# A nanobody against a Streptomyces XRE-family regulator

The target was a Streptomyces transcriptional regulator with an XRE-family helix-turn-helix domain. Its site spanned helices and loops, mixing charged side chains, small hydrophobic ones and exposed backbone.

Target sequence: MKMRAARRTARLTQQQLADRIECEVKSISRWENGYRAPDLNDLIRIADALGVPLADLVRDPAAGAGDPPAAGR

Starting nanobody, numbered sequentially: QVQLVESGGGLVQVGGSLRLSCVVSGSIRFLGRVGWYRQAPGKRREMVADIFGGDETKYAGSVKGRFTISRDNAKKTSYLQMNNVKPEDTGVYYCRLQRALEYWGQGTQVTVSS

Every structure and binding effect here was a model prediction, and experiments might disagree. Each variant was built from and compared with the reference, the best design so far. Mutated residues always belonged to the nanobody.

## Ala100 to Leu

We began in CDR3, where Ala100 hydrogen-bonded through its backbone to target Asp48 and Leu54. With leucine, computed binding went down. The model could not place this variant reliably, so the cause stayed unclear.

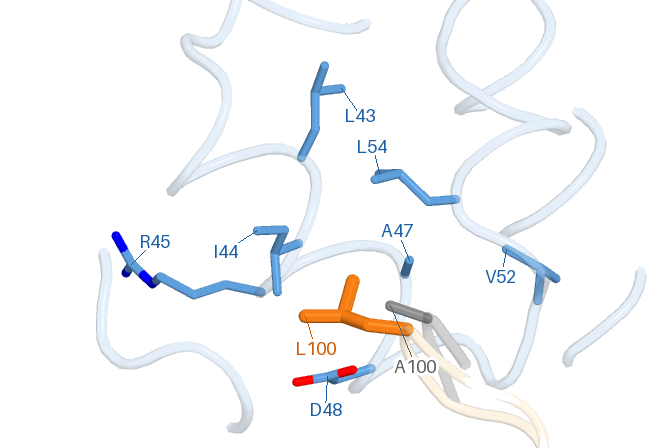
Ala100 to Leu is overlaid on the reference pose near target Asp48 and Leu54, with the old side chain gray, the new orange and the target blue. These views use one predicted model apiece and draw its polar contacts as dashes; the text goes by what most predictions agree on, which may be fewer bonds.

## Phe52 to Asn, Arg99 to His

Phe52 in CDR2 grazed target Thr9 and Ala10, while Arg99 in CDR3 formed a salt bridge with Asp48. The pair was predicted to bind worse. Its pose was uncertain, and neither mutation could be blamed individually.

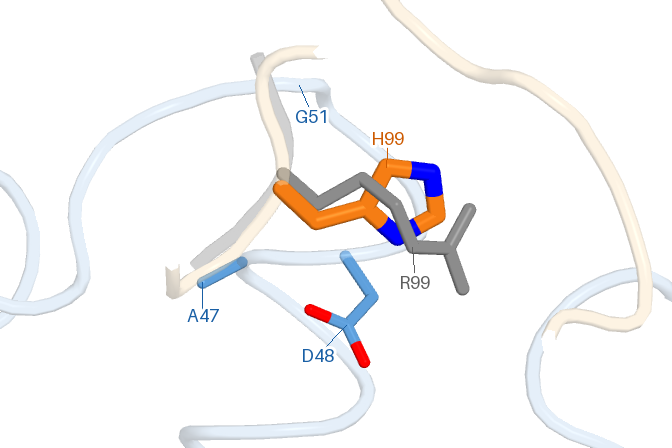
Arg99 to His is shown near target Asp48.

## Arg29 to Leu

In CDR1, Arg29 hydrogen-bonded to the backbone of target Arg20 and lay against Glu22. The variant scored below the reference. No dependable pose emerged, but leucine may have been a poor match for such polar partners.

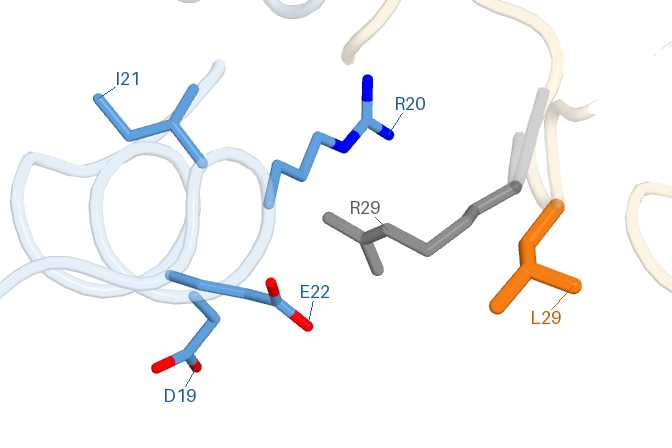
Arg29 to Leu is overlaid on the reference pose near target Arg20 and Glu22.

## Glu56 to Asp

Glu56 in CDR2 made a salt bridge with target Arg11. Shortening it strengthened predicted binding, and this became the reference. The bridge survived, Phe52 now rested against Arg11, and the backbone bond to target Ala10 passed from Gly54 to Gly53. Perhaps the shorter acid let the loop settle more snugly.

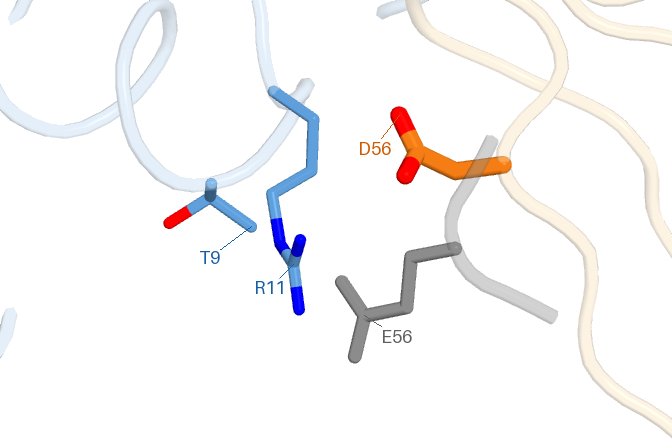
Glu56 to Asp is shown beside target Thr9 and Arg11.

## Leu31 to Ile, Phe52 to Trp, Asp56 to Ile, Gln98 to Trp

Leu31 in CDR1 had no steady partner. Phe52 touched target Ala10 and Arg11, Asp56 paired with Arg11, and Gln98 in CDR3 lay across Gly51, Val52 and Pro53. This variant was far less likely to bind, by the model. With no trustworthy pose, the loss could not be traced to one mutation.

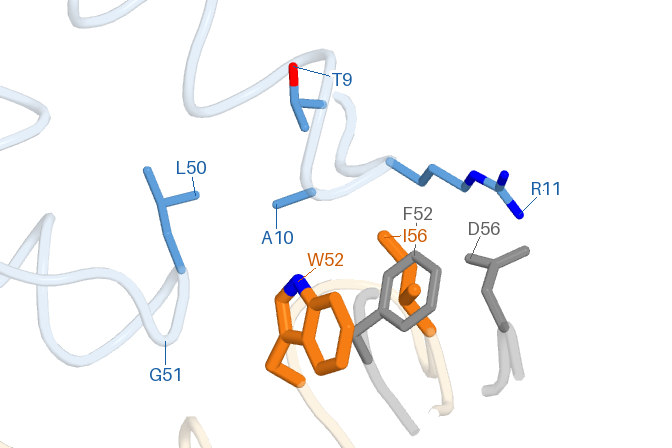
Phe52 to Trp and Asp56 to Ile are shown near target Ala10 and Arg11.

## Phe52 to Trp

Here only Phe52 changed, at its spot against target Ala10 and Arg11. Computed binding fell. Tryptophan kept Ala10 but lost Arg11, suggesting that the larger ring sat less well in this version of the loop.

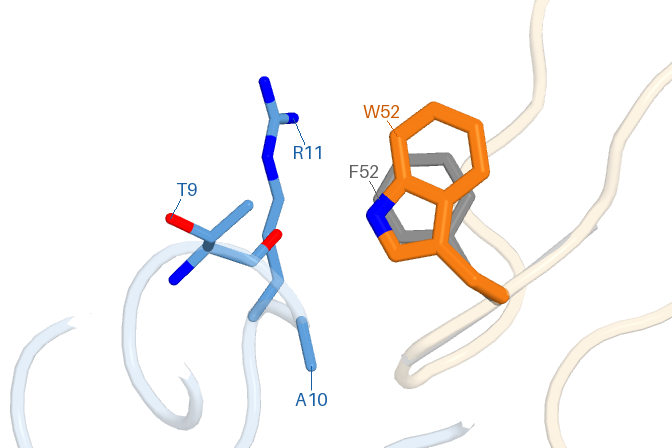
Phe52 to Trp is shown beside target Thr9, Ala10 and Arg11.

## Arg29 to Leu, Ala100 to Leu

Arg29 now had a salt bridge to target Glu22 alongside its bond to Arg20, and Ala100 still held Asp48 and Leu54. The double mutant scored far below the reference. Its placement was unresolved, though the drop agreed with each mutation's earlier result.

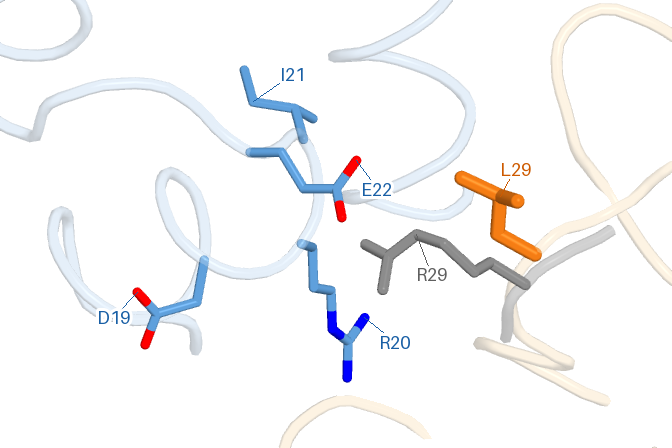
Arg29 to Leu is overlaid on the reference pose by target Arg20 and Glu22.

## Phe52 to Trp, Asp56 to Ile, Lys58 to Asn, Ala100 to Leu

Phe52 and Asp56 both met target Arg11, with Phe52 also on Ala10. Lys58 in CDR2 had no lasting contact, and Ala100 bonded to Asp48 and Leu54. Predicted binding was far stronger, and all four mutations entered the reference.

Trp52 now spread over target Thr9, Ala10 and Val52, while Ile56 lay against Ala10 and Arg11. Asn58 stayed unengaged, and Leu100 kept only the Asp48 bond. New hydrogen bonds reached the target's backbone: Arg33 to Gly51, Gly53 to Leu50, and Gly54 to Ala10. Meanwhile, Arg29 lost its bond to Arg20, and Phe30 left Asp48 and Ala49.

Hydrophobic packing plausibly helped reseat CDR2, although no single mutation could take the credit. Trp52 and Leu100 had each lowered computed binding alone, so context evidently mattered.

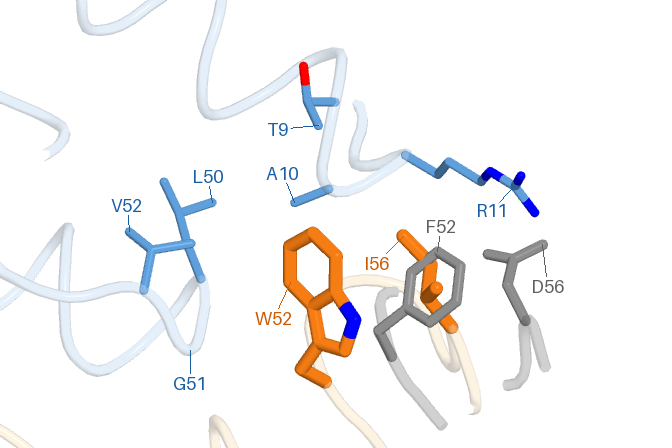
Phe52 to Trp and Asp56 to Ile are shown among target Thr9, Ala10, Arg11 and Val52.

## Ile56 to Glu

Ile56 leaned on target Ala10 and Arg11. Returning to glutamate sent computed binding sharply down. The salt bridge to Arg11 came back, but the Ala10 contact disappeared. Beside Trp52, nonpolar packing apparently mattered more than an ion pair, which must compete with water.

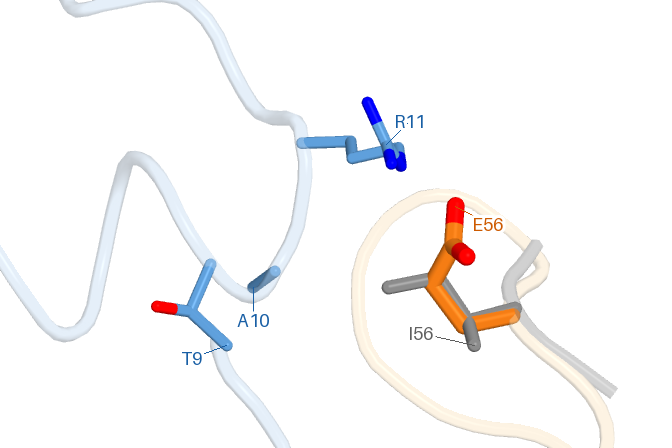
Ile56 to Glu is shown beside target Ala10 and Arg11.

## Arg29 to Ser

Arg29 still formed its salt bridge with target Glu22. The serine variant was predicted to bind worse. Serine only brushed Arg20 and Glu22, and although nanobody Phe30 regained target Ala49, that apparently could not replace arginine's reach and charge.

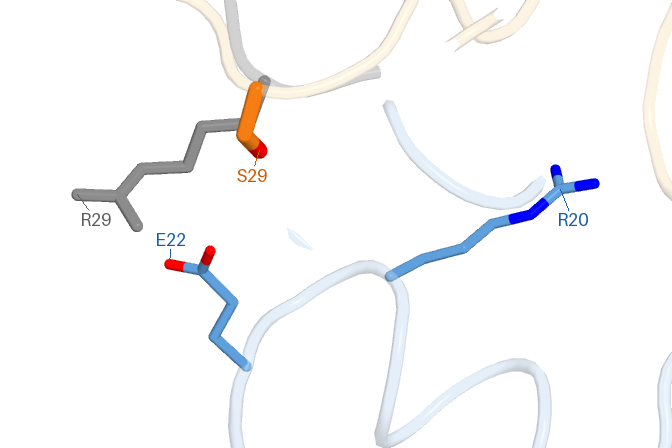
Arg29 to Ser is shown near target Arg20 and Glu22.

## Phe30 to Ser, Arg33 to Gln

Both sat in CDR1, Phe30 resting on target Arg20 and Arg33 bonding to the backbone of Gly51. Together the mutations made binding much less likely, by the model. No clear pose formed; losing the ring, the long hydrogen-bond donor or both could have been responsible.

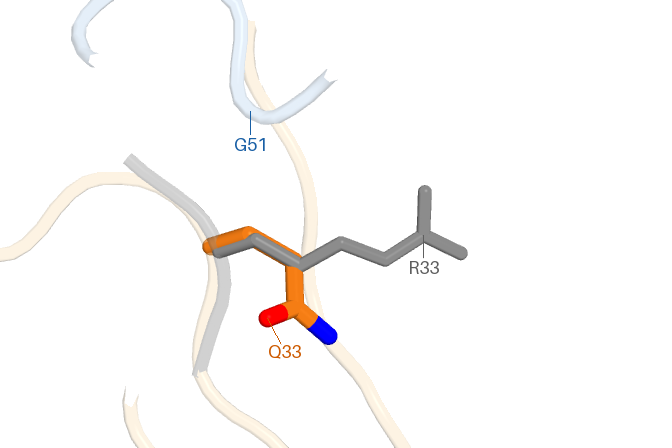
Arg33 to Gln is overlaid on the reference pose near target Gly51.

## Phe30 to Glu, Gly53 to Trp

Phe30 touched target Arg20, and Gly53 in CDR2 made backbone hydrogen bonds with Arg20 and Leu50. Predicted binding was much weaker, and the model settled on no arrangement. Tryptophan may have crowded that close approach, though the Phe30 mutation could also have contributed.

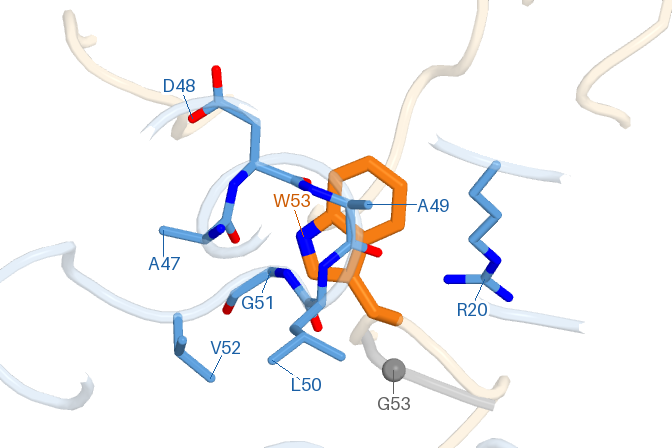
Gly53 to Trp is overlaid on the reference pose near target Arg20 and Leu50.

## Gly53 to Leu, Gly54 to Asp

These neighboring glycines bonded through their backbones, Gly53 to target Arg20 and Leu50, and Gly54 to Ala10. The variant scored well below the reference and had no reliable pose. Glycine permits tight turns and close approaches, either of which side chains could have disrupted.

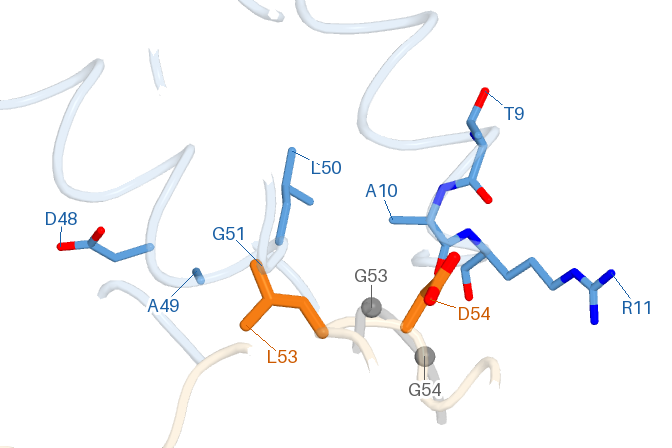
Gly53 to Leu and Gly54 to Asp are overlaid on the reference pose near target Ala10 and Leu50.

## Ile28 to Val, Arg99 to Leu

Ile28 in CDR1 made no steady contact, whereas Arg99 was salt-bridged to target Asp48. Computed binding went up, and both mutations were carried forward. Val28 remained unengaged, Leu99 packed against Asp48, and nanobody Arg29 came near the like-charged target Arg45. The bridge was evidently dispensable here, but the contacts did not explain the gain or assign it to either mutation.

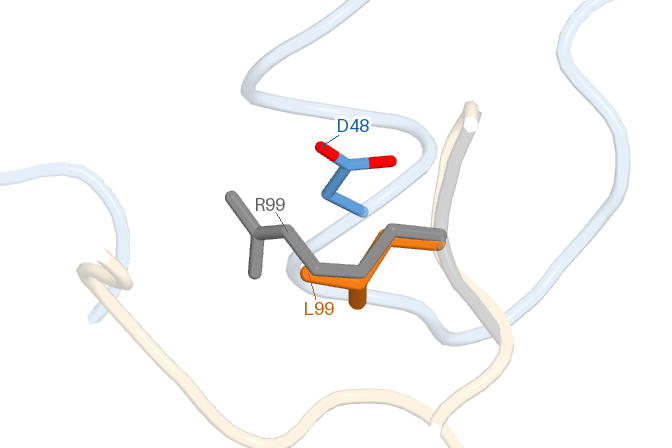
Arg99 to Leu is shown beside target Asp48.

## Phe30 to Leu, Gly32 to Leu

Phe30 lay on target Arg20, and Gly32, also in CDR1, skimmed the stretch from Asp48 to Gly51. This pair was predicted to bind far worse, with an uncertain pose. Leu32 may have lacked room, or Leu30 may have replaced the flat ring poorly.

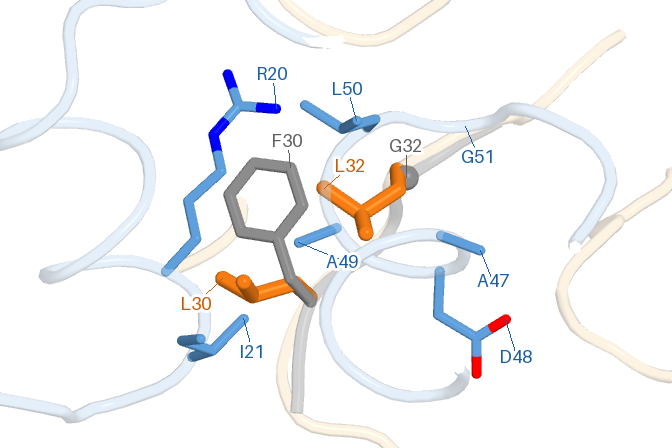
Phe30 to Leu and Gly32 to Leu are overlaid on the reference pose near target Arg20 and Asp48 through Gly51.

## Gly54 to Trp

Gly54 shared a backbone hydrogen bond with target Ala10. This mutation alone weakened predicted binding greatly. The model found no convincing placement, consistent with a turn that needed glycine's small size or flexibility.

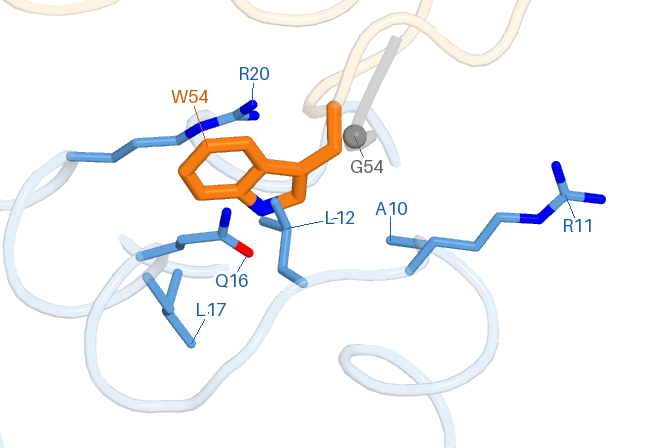
Gly54 to Trp is overlaid on the reference pose near target Ala10, Leu12 and Arg20.

## Gly54 to Phe, Ile56 to His, Leu99 to Lys, Leu100 to Trp

Gly54 bonded to target Ala10, and Ile56 touched Ala10 and Arg11. Leu99 and Leu100 met Asp48, with Leu100 also against Ile44. Computed binding dropped steeply, leaving no credible pose. Another ring at position 54 was a plausible cause, though the other mutations could not be excluded.

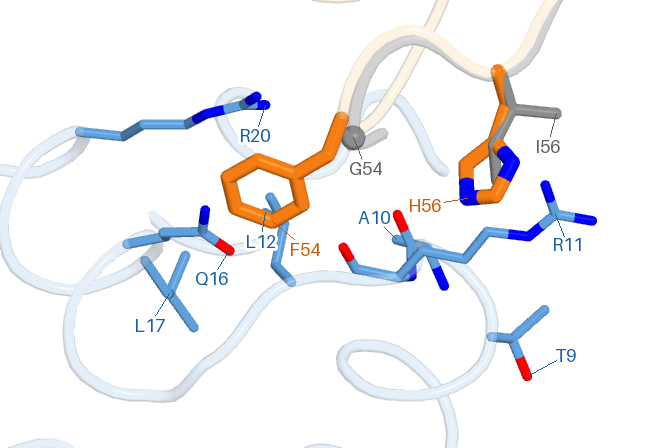
Gly54 to Phe and Ile56 to His are overlaid on the reference pose near target Ala10 and Arg11.

## What the predictions favored

The best design carried Val28, Trp52, Ile56, Asn58, Leu99 and Leu100. It was predicted to bind far better than the start, with a confidently modelled interface.

Final sequence: QVQLVESGGGLVQVGGSLRLSCVVSGSVRFLGRVGWYRQAPGKRREMVADIWGGDITNYAGSVKGRFTISRDNAKKTSYLQMNNVKPEDTGVYYCRLQLLLEYWGQGTQVTVSS

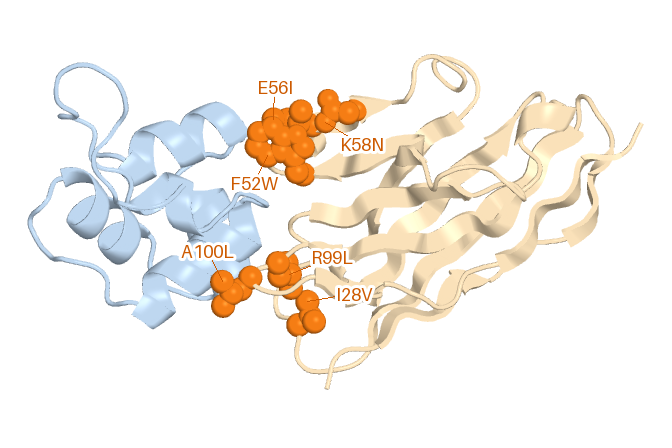
The final complex shows the target in pale blue and the nanobody in pale orange, with side chains that differ from the start as orange spheres.

In CDR2, the predictions favored hydrophobic residues around a glycine turn: Trp52 over target Thr9, Ala10 and Val52, and Ile56 against Ala10 and Arg11. Between them, Gly53 and Gly54 supplied backbone hydrogen bonds. Ile56 and Gly54 had the clearest support, since single replacements at each cost much predicted binding.

In CDR1, they favored a long, positive Arg29 facing target Glu22. Phe30 on target Arg20, the small Gly32, and Arg33 bonding to target Gly51 also looked worth keeping, although these were only changed in combinations. In CDR3, the favored design placed leucines at 99 and 100 against target Asp48 and Ile44, keeping a backbone bond to Asp48.

The predictions argued against adding bulk at the interface glycines, removing the charge at 29, or trading Ile56's packing for a salt bridge. They also cautioned against judging a side chain in isolation, because Trp52 and Leu100 were favored only as part of a combination.